# Tuning a minibinder against a prolyl isomerase

The target was a peptidyl-prolyl cis-trans isomerase, an enzyme that speeds rotation about the peptide bond preceding proline.

Target sequence: MRLFTLAFSMVMALALTGCSSKDKKGGCTTPAEDDAKMVKYIADNGINATKHASGLYYQIIDPGTGATPTASSTVKANYNGKFTDNKSFDANVASFPLNRVIKGWQIGIPLIKQGGKIKLIIPPYLGYECDDYNGIPGNSVLVFDVELLEVR

Starting binder, 93 residues: SEDEIFELAERELEILKERLKENPDDKELREKFVSLYGYLYGPVSMFKPSPEKDLKAIDDLEEILKDPEFREQFKPRAENIEYMREYAERALQ

The predicted pose of the binder on its target:
């Protein structure tokens, strides 16, 4: 009984240590892998998120009362962008033509109106994908807190 | 075109930089510079400027962020500058 238990534990430990991510270096994560990471982040942080058909997760904090952005809008946003360890990589108040931003923003920002606030949890394929970009590691899930200040 | 949009905004950024040289304590000008910098070179936009342009833009930002209050206000960008520079320098190779 004890020898069987020890052998079983050793096999399980070796199997776990053999599951290195080394074989995925330089490759893209799958949507299923990305979704699992986002679901874990949402659960760990107690976020009341909704899954969009695109695979984006979002939580509307304040729906706003003003204009709704369209694809041709320029939006002014107060935002904080974070990784899933909650380390911020950017925070700014800036204006963007909505058709020039990452897809997660193009999908998520129009879910609120001017004056609104939204949390976006963005899989890599709606963000910067699987290559390193502008200080963002490839395959990053991104978390944005966005206050939509102006729609033009 | 995307190149034309980038070039027009880049020209405006140079104008803001020159105005800041004349009025280095102007908080509003610094905020406008960092906002437009965020549009051109920040991670939210999908522009792909040359590594040479990225390095010049990083130098300009570092100069502005020498003000301690401004650096604290934009702390995530300030703390990410060295990684951004390393990325741009590798891309030159």
């Amino acid at each position: 009984m004890r020898l069987f238990t020890l052998a079983f534990s050793m096999v399980m430990a070796l199997a776990l240590t053999g599951c290195s991510s080394k074989d995925k270096k330089g490759g893209c994560t799958t949507p299923a892998e990305d979704d699992a990471k986002m679901v874990k982040y949402i659960a760990d942080n107690g976020i009341n998120a909704t899954k969009h058909a695109s695979g984006l997760y979002y939580q509307i904090i304040d729906p706003g009362t003003g204009a709704t952005p369209t694809a041709s809008s320029t939006v002014k946003a107060n935002y904080n962008g974070k990784f899933t360890d909650n380390k911020s990589f950017d925070a700014n108040v800036a204006s963007f033509p909505l058709n020039r931003v990452i897809k997660g923003w193009q999908i998520g920002i129009p879910l609120i109106k001017q004056g609104g606030k939204i949390k976006l949890i963005i899989p890599p394929y709606l963000g910067y994908e699987c290559d390193d970009y502008n200080g963002i590691p490839g395959n990053s899930v991104l978390v944005f807190d966005v206050e939509l200040l102006e729609v033009r | 075109s995307e190149d034309e949009i980038f070039e027009l905004a880049e020209r405006e950024l140079e104008i803001l930089k020159e105005r800041l040289k004349e009025n280095p304590d102007d908080k509003e000008l610094r905020e406008k510079f960092v906002s437009l910098y965020g549009y051109l070179y920040g991670p939210v936009s999908m522009f792909k400027p040359s590594p040479e342009k990225d390095l010049k833009a990083i130098d300009d930002l570092e100069e502005i962020l020498k003000d301690p209050e401004f650096r604290e206000q934009f702390k995530p960008r300030a703390e990410n500058i060295e990684y951004m520079r390393e990325y741009a320098e590798r891309a030159l190779q």

The target's site included a hydrophobic cluster of Tyr79, Phe96, Val101, Ile102, Trp105 and Phe144. Around it lay Arg100, Tyr128, a stretch from Lys87 to Ser95 and a loop from Asp131 to Pro137.

Each candidate was made from the best design so far, the incumbent, and compared with it. All structures and outcomes were computed rather than measured, so real binding may differ.

## Candidate 1: Y39E and P76L

Introducing Y39E and P76L brought a decline in predicted binding. The binder's Tyr39, in helix 2, had rested against target Phe96 and Pro97, while glutamate reached only Pro97. In helix 4, Leu76 added target Phe89 to proline's contacts. Trading an aromatic ring for a charge beside hydrophobic residues may have been costly, but neither substitution was tested alone.

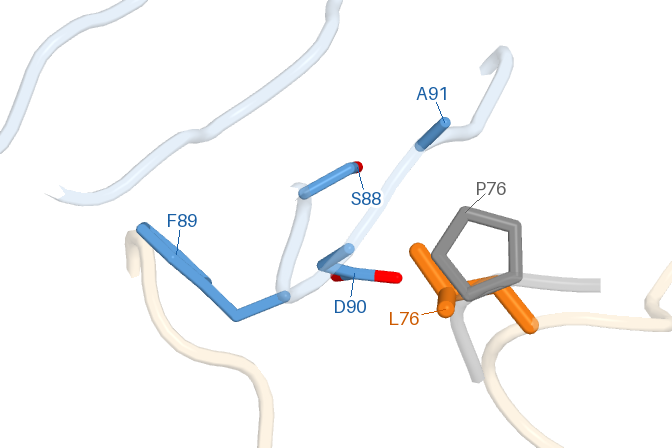
P76L beside target Ser88 to Ala91, with the old side chain gray, the new one orange and target residues blue. Each close-up shows one of several predicted models, with close polar atoms joined by dashes; the text counts only contacts that most of the models share.

## Candidate 2: F47W and F74I

Next came F47W and F74I, which hurt modelled binding. Binder loop position 47 kept its backbone hydrogen bond to target Tyr133, and Ile74 in helix 4 settled against target Asn92, which phenylalanine had only grazed. Elsewhere, binder Glu2 lost its salt bridge to target Arg100, a possible contributor.

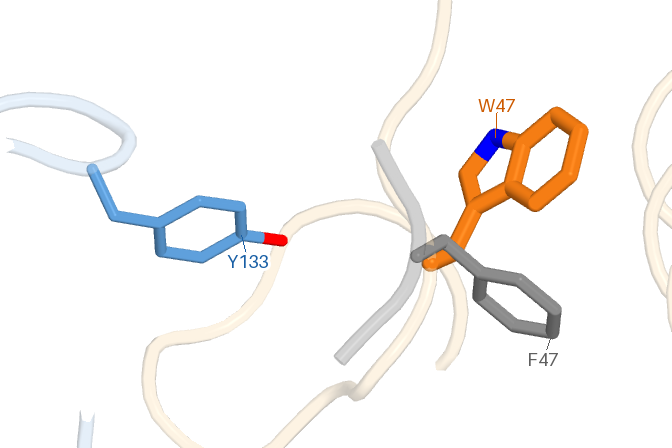
F47W near target Tyr133, with the old binder laid onto the new pose.

## Candidate 3: S35W and Y87R

When the S35W and Y87R variant was assessed, it was predicted to bind more strongly than the incumbent. Binder position 35, in helix 2, moved from target Ala94 to Ser95. In helix 4, Tyr87 had leaned on target Asp132, whereas Arg87 formed a salt bridge with it and touched Pro137. Charge pairing plausibly helped, though the pose also shifted and the credit could not be divided. Both substitutions were carried forward.

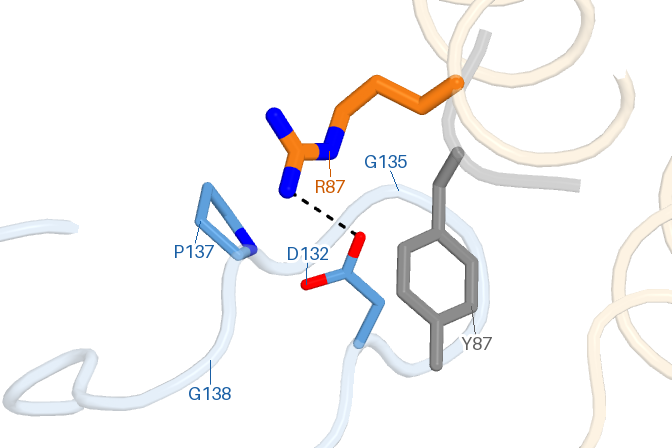
Y87R near target Asp132, Gly135 and Pro137, with the old binder laid onto the new pose.

## Candidate 4: L40A and Q73M

With L40A and Q73M, the binder was expected to bind far less tightly. Its Leu40, in helix 2, had only brushed target Tyr133, and Gln73, in helix 4, had skimmed target Asn92 to Val93 and Ala91. No reliable pose emerged, which such light contacts did not explain.

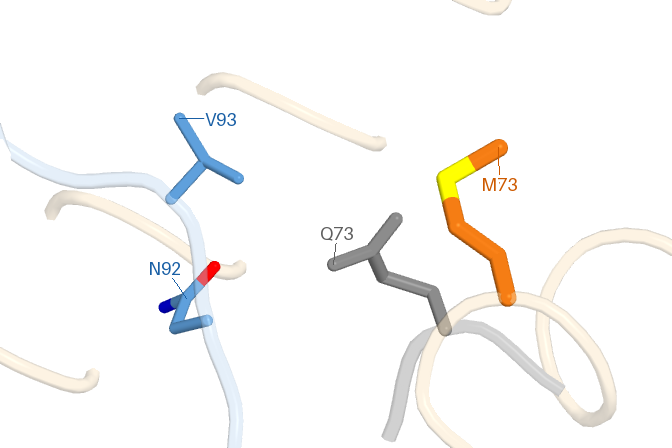
Q73M near target Asn92 and Val93, with the variant laid onto the earlier pose.

## Candidate 5: N80W and M84Q

Predicted affinity after N80W and M84Q stood far below the incumbent's. In binder helix 4, Asn80 had hydrogen-bonded to target Lys87 and the Ser88 backbone, while Met84 lay against target Asn134 and Gly135. The variant could not be placed confidently. Tryptophan may have been too bulky for a small polar residue's role, though glutamine could also have contributed.

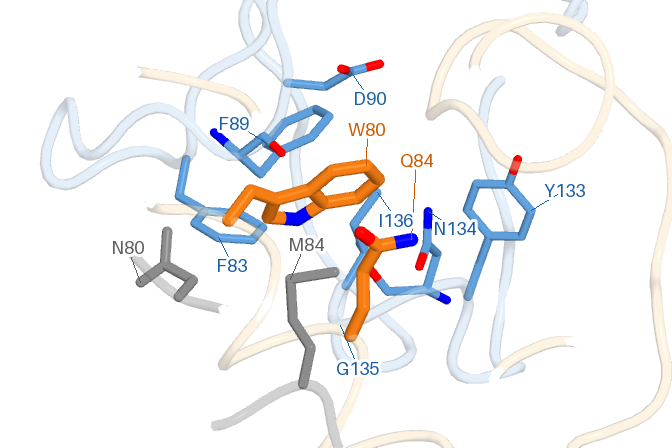
N80W and M84Q near target Phe89, Asp90, Asn134 and Gly135, with the variant laid onto the earlier pose.

## Candidate 6: P49L

In the predictions, P49L appeared to compromise binding. Leucine in this binder loop kept proline's contact with target Tyr133 and added Asn134, so lost packing was not the explanation. Proline restricts the backbone, and the loop may have depended on that stiffness.

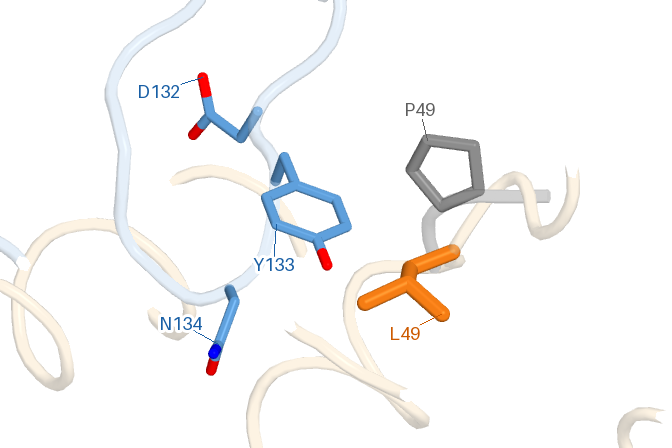
P49L beside target Asp132, Tyr133 and Asn134.

## Candidate 7: D54T

Introducing D54T produced a steep decline in computed binding. The binder's Asp54, in helix 3, had touched target Tyr133 and Asn134 and hydrogen-bonded to the latter's backbone. Threonine made no lasting contact, and the binder adopted a different pose, suggesting that aspartate helped position it against this loop.

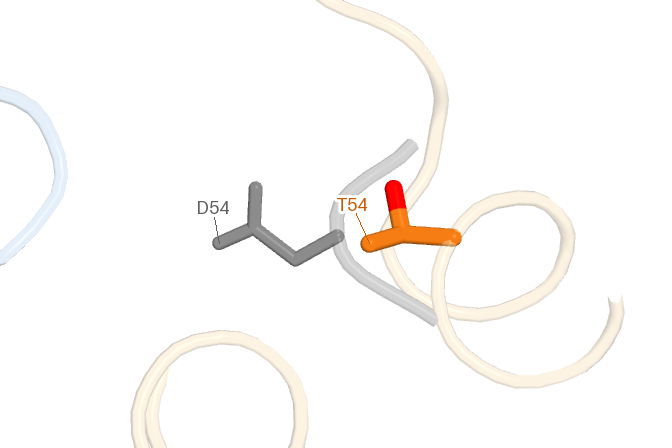
D54T, with the old binder laid onto the new pose and no target residue close enough to draw.

## Candidate 8: P43Y and P76Q

The pairing of P43Y and P76Q badly hurt predicted binding. The binder's loop residue Pro43 had nestled among target Tyr79, Phe96, Trp105 and Phe144, and its Pro76 had covered target Ser88 to Ala91. No dependable pose remained. A pocket suited to proline's compact ring may have lacked room for tyrosine, although that change was not isolated.

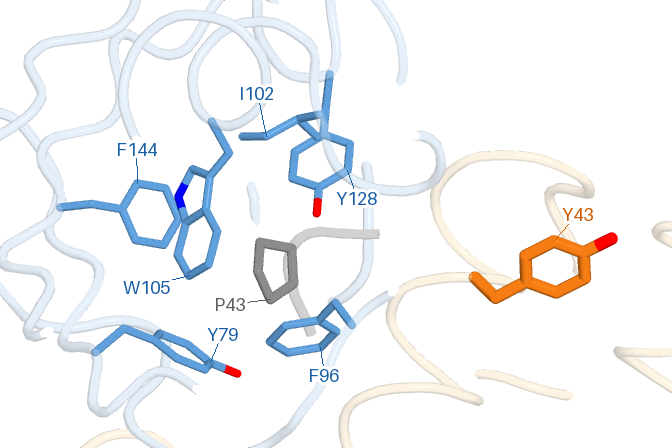
P43Y among target Tyr79, Phe96, Trp105 and Phe144, with the variant laid onto the earlier pose.

## Candidate 9: F74L and M84L

Assessed against the target, the F74L and M84L variant bound far less strongly in the model. In binder helix 4, Phe74 had scarcely reached target Asn92, while Met84 had met target Asn134 and Gly135. The variant's placement was uncertain. Both changes preserved hydrophobicity, so shape may have mattered.

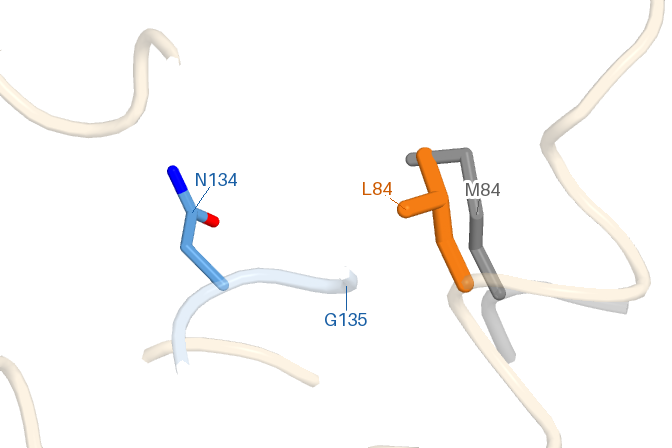
M84L beside target Asn134 and Gly135.

## Candidate 10: P76V

With P76V, the binder was expected to bind more tightly. Valine covered the same target stretch as proline, Ser88 to Ala91. Meanwhile, binder Pro43 left target Phe96, gained Phe89 and Asp90, and made a backbone hydrogen bond to Tyr128. A small, branched side chain may have let the interface settle differently, though some hydrogen bonds were lost elsewhere. Val76 was kept.

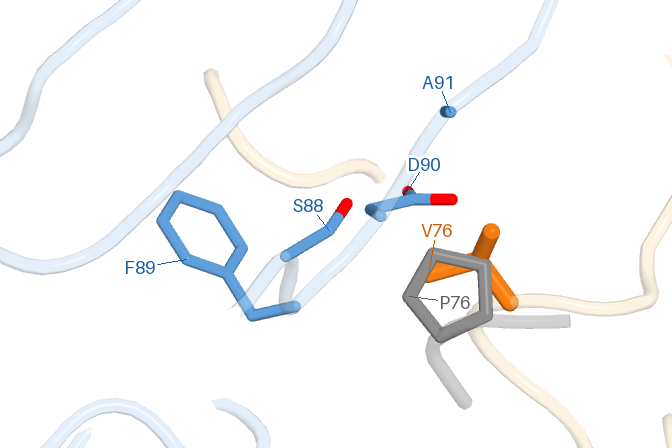
P76V beside target Ser88, Phe89, Asp90 and Ala91.

## Candidate 11: M46V and F74A

Computed affinity after M46V and F74A fell far below the incumbent's. The binder's loop residue Met46 had lain along target Arg100, Val101 and Ile102, with a backbone hydrogen bond to Arg100. No trustworthy pose was found. Valine may have lacked methionine's reach, or removing the binder's Phe74 ring, which hardly met the target, may have disturbed the fold.

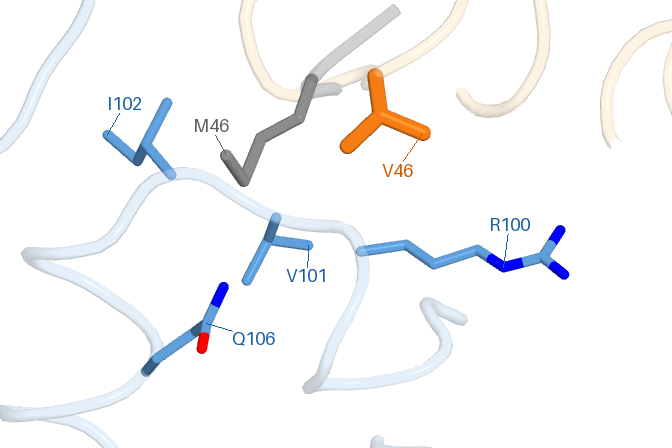
M46V near target Arg100, Val101, Ile102 and Gln106.

## Candidate 12: E82P

According to the model, E82P appeared to boost binding. Neither residue at this helix 4 position made steady contact with the target, so contacts did not explain the gain. Proline often disrupts helices, which made this a poor basis for a general rule. Pro82 joined the incumbent.

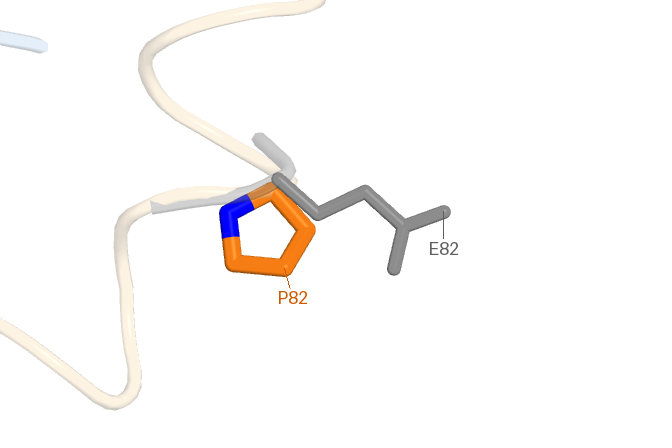
E82P, with no target residue close enough to draw.

## Candidate 13: D54G

Introducing D54G gave a decline in expected binding. Glycine lost the packing and hydrogen bond that binder Asp54 had made with target Asn134. New contacts appeared elsewhere, including binder Lys48 against target Tyr133, but apparently did not compensate.

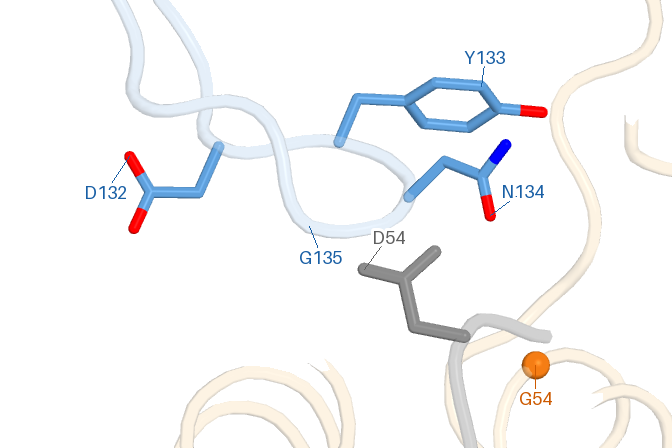
D54G near target Asp132 to Gly135.

## Candidate 14: Y41F and D54Y

Then came Y41F and D54Y, which greatly weakened modelled binding. Binder position 41, in helix 2, lost its backbone hydrogen bond to target Asn134. Binder Tyr54 kept aspartate's bond to that residue's backbone and added packing against target Gly135. Keeping this bond was evidently not enough, and either substitution could have been responsible.

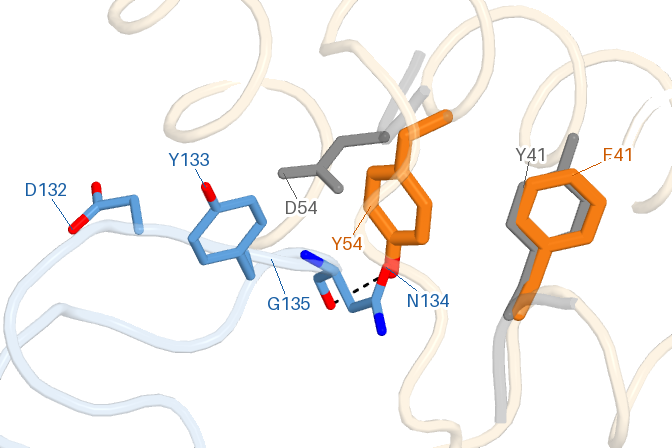
D54Y and Y41F near target Asp132 to Gly135.

## Candidate 15: W35S and R87F

On assessment, the W35S and R87F variant was predicted to bind more strongly than the incumbent. The binder's restored Ser35 hydrogen-bonded to the backbone of target Ser95. Its Phe87 gave up the salt bridge but spread across target Asp132, Gly135, Ile136 and Pro137.

Binder Tyr39 and Tyr83 also gained hydrogen bonds, to target Arg100 and Gly135 respectively, while binder Asp54 lost its own. Broad packing may have suited the target loop better than charge pairing, although the serine could share the credit. Both substitutions were kept.

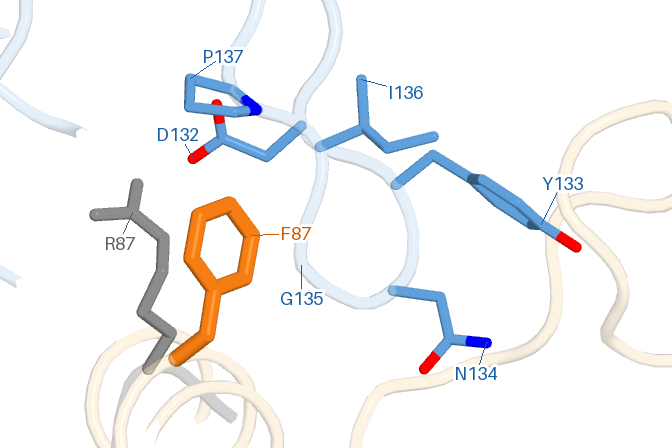
R87F along target Asp132 to Pro137, with the old binder laid onto the new pose.

## Candidate 16: G42L and R77F

With G42L and R77F, binding was expected to be much weaker. The binder's loop residue Gly42 had made a backbone hydrogen bond to target Tyr133, and Arg77, in helix 4, a salt bridge to target Asp90. The model found no convincing pose. Leucine may have crowded the loop, and phenylalanine offered no charge to pair with aspartate.

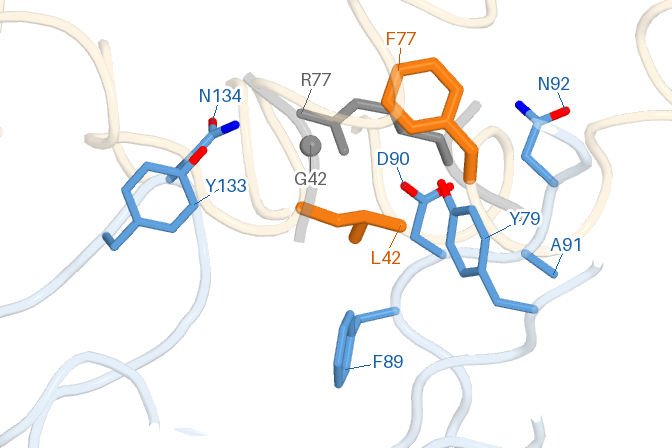
R77F and G42L near target Phe89, Asp90, Tyr133 and Asn134, with the variant laid onto the earlier pose.

## Candidate 17: P49S and E86L

Modelled affinity after P49S and E86L stood far below the incumbent's. Binder Ser49 lost proline's contact with target Tyr133, and binder Gly42 lost its hydrogen bond to the same residue. Position 86, in helix 4, had no stable target contact before or after. A loosened loop would fit the P49L result, though an effect of Leu86 could not be excluded.

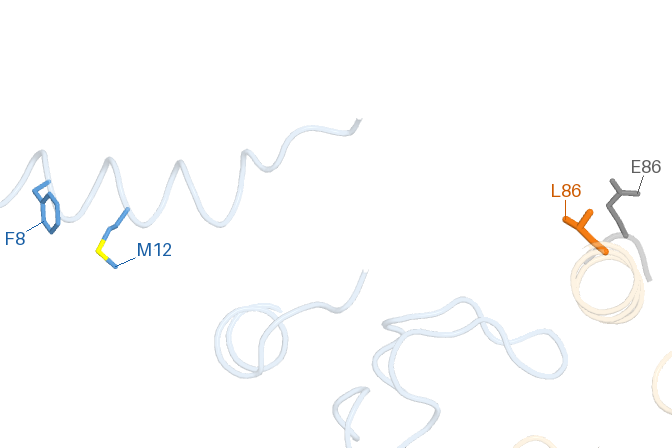
E86L with target Phe8 and Met12.

## Candidate 18: F87M

In the predictions, F87M appeared roughly neutral. Methionine retained contact with target Asp132, Gly135 and Ile136 but not Pro137, and binder Tyr39 and Tyr83 lost their hydrogen bonds. A flexible hydrophobic side chain seemed able to stand in for the ring. The incumbent kept Phe87.

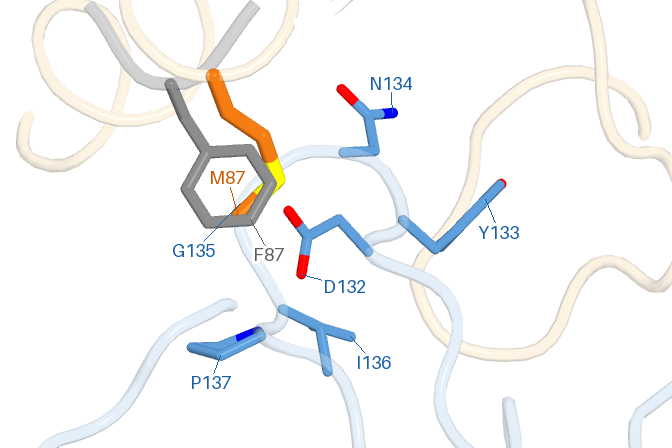
F87M along target Asp132 to Pro137.

## The best design

Candidate 15 was the best overall, with far better predicted binding than the start and a confidently modelled interface. Its net substitutions were P76V, E82P and Y87F, since position 35 had returned to serine.

Final sequence: SEDEIFELAERELEILKERLKENPDDKELREKFVSLYGYLYGPVSMFKPSPEKDLKAIDDLEEILKDPEFREQFKVRAENIPYMREFAERALQ

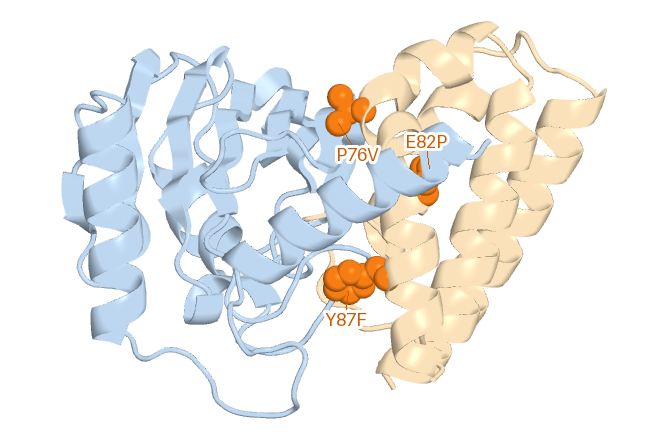
The whole final complex, with the target pale blue, the binder pale orange and side chains that differ from the start as orange spheres.

## What this target wants from a binder

The predictions favored compact hydrophobic residues, binder Pro43 and Val44, in the target's aromatic cluster, with their backbone bonding to target Tyr128. Alongside them, the binder's long Met46 lay against target Arg100 and Val101, and its Tyr39 met target Pro97 and Arg100.

Along target Ser88 to Ala91, the favored binder offered a small, branched Val76, a positive Arg77 for target Asp90 and a hydrogen-bonding Asn80. Against the target's Asp132 to Pro137 loop, it offered a rigid Pro49, aspartate at 54 and a large hydrophobic residue at 87, either phenylalanine or methionine. Single substitutions supported the choices at 49, 54 and 76, as well as the unexplained preference for Pro82. Most other preferences rested on contacts or paired changes.

The predictions argued against replacing binder Pro49 or Asp54 and, less certainly, against adding bulk at 42, 43 or 80, shortening Met46 or removing Arg77's charge. Every pair that altered binder Phe74 or Met84 also fared worse, so even a light contact like Phe74's was no assurance that a position was free to change.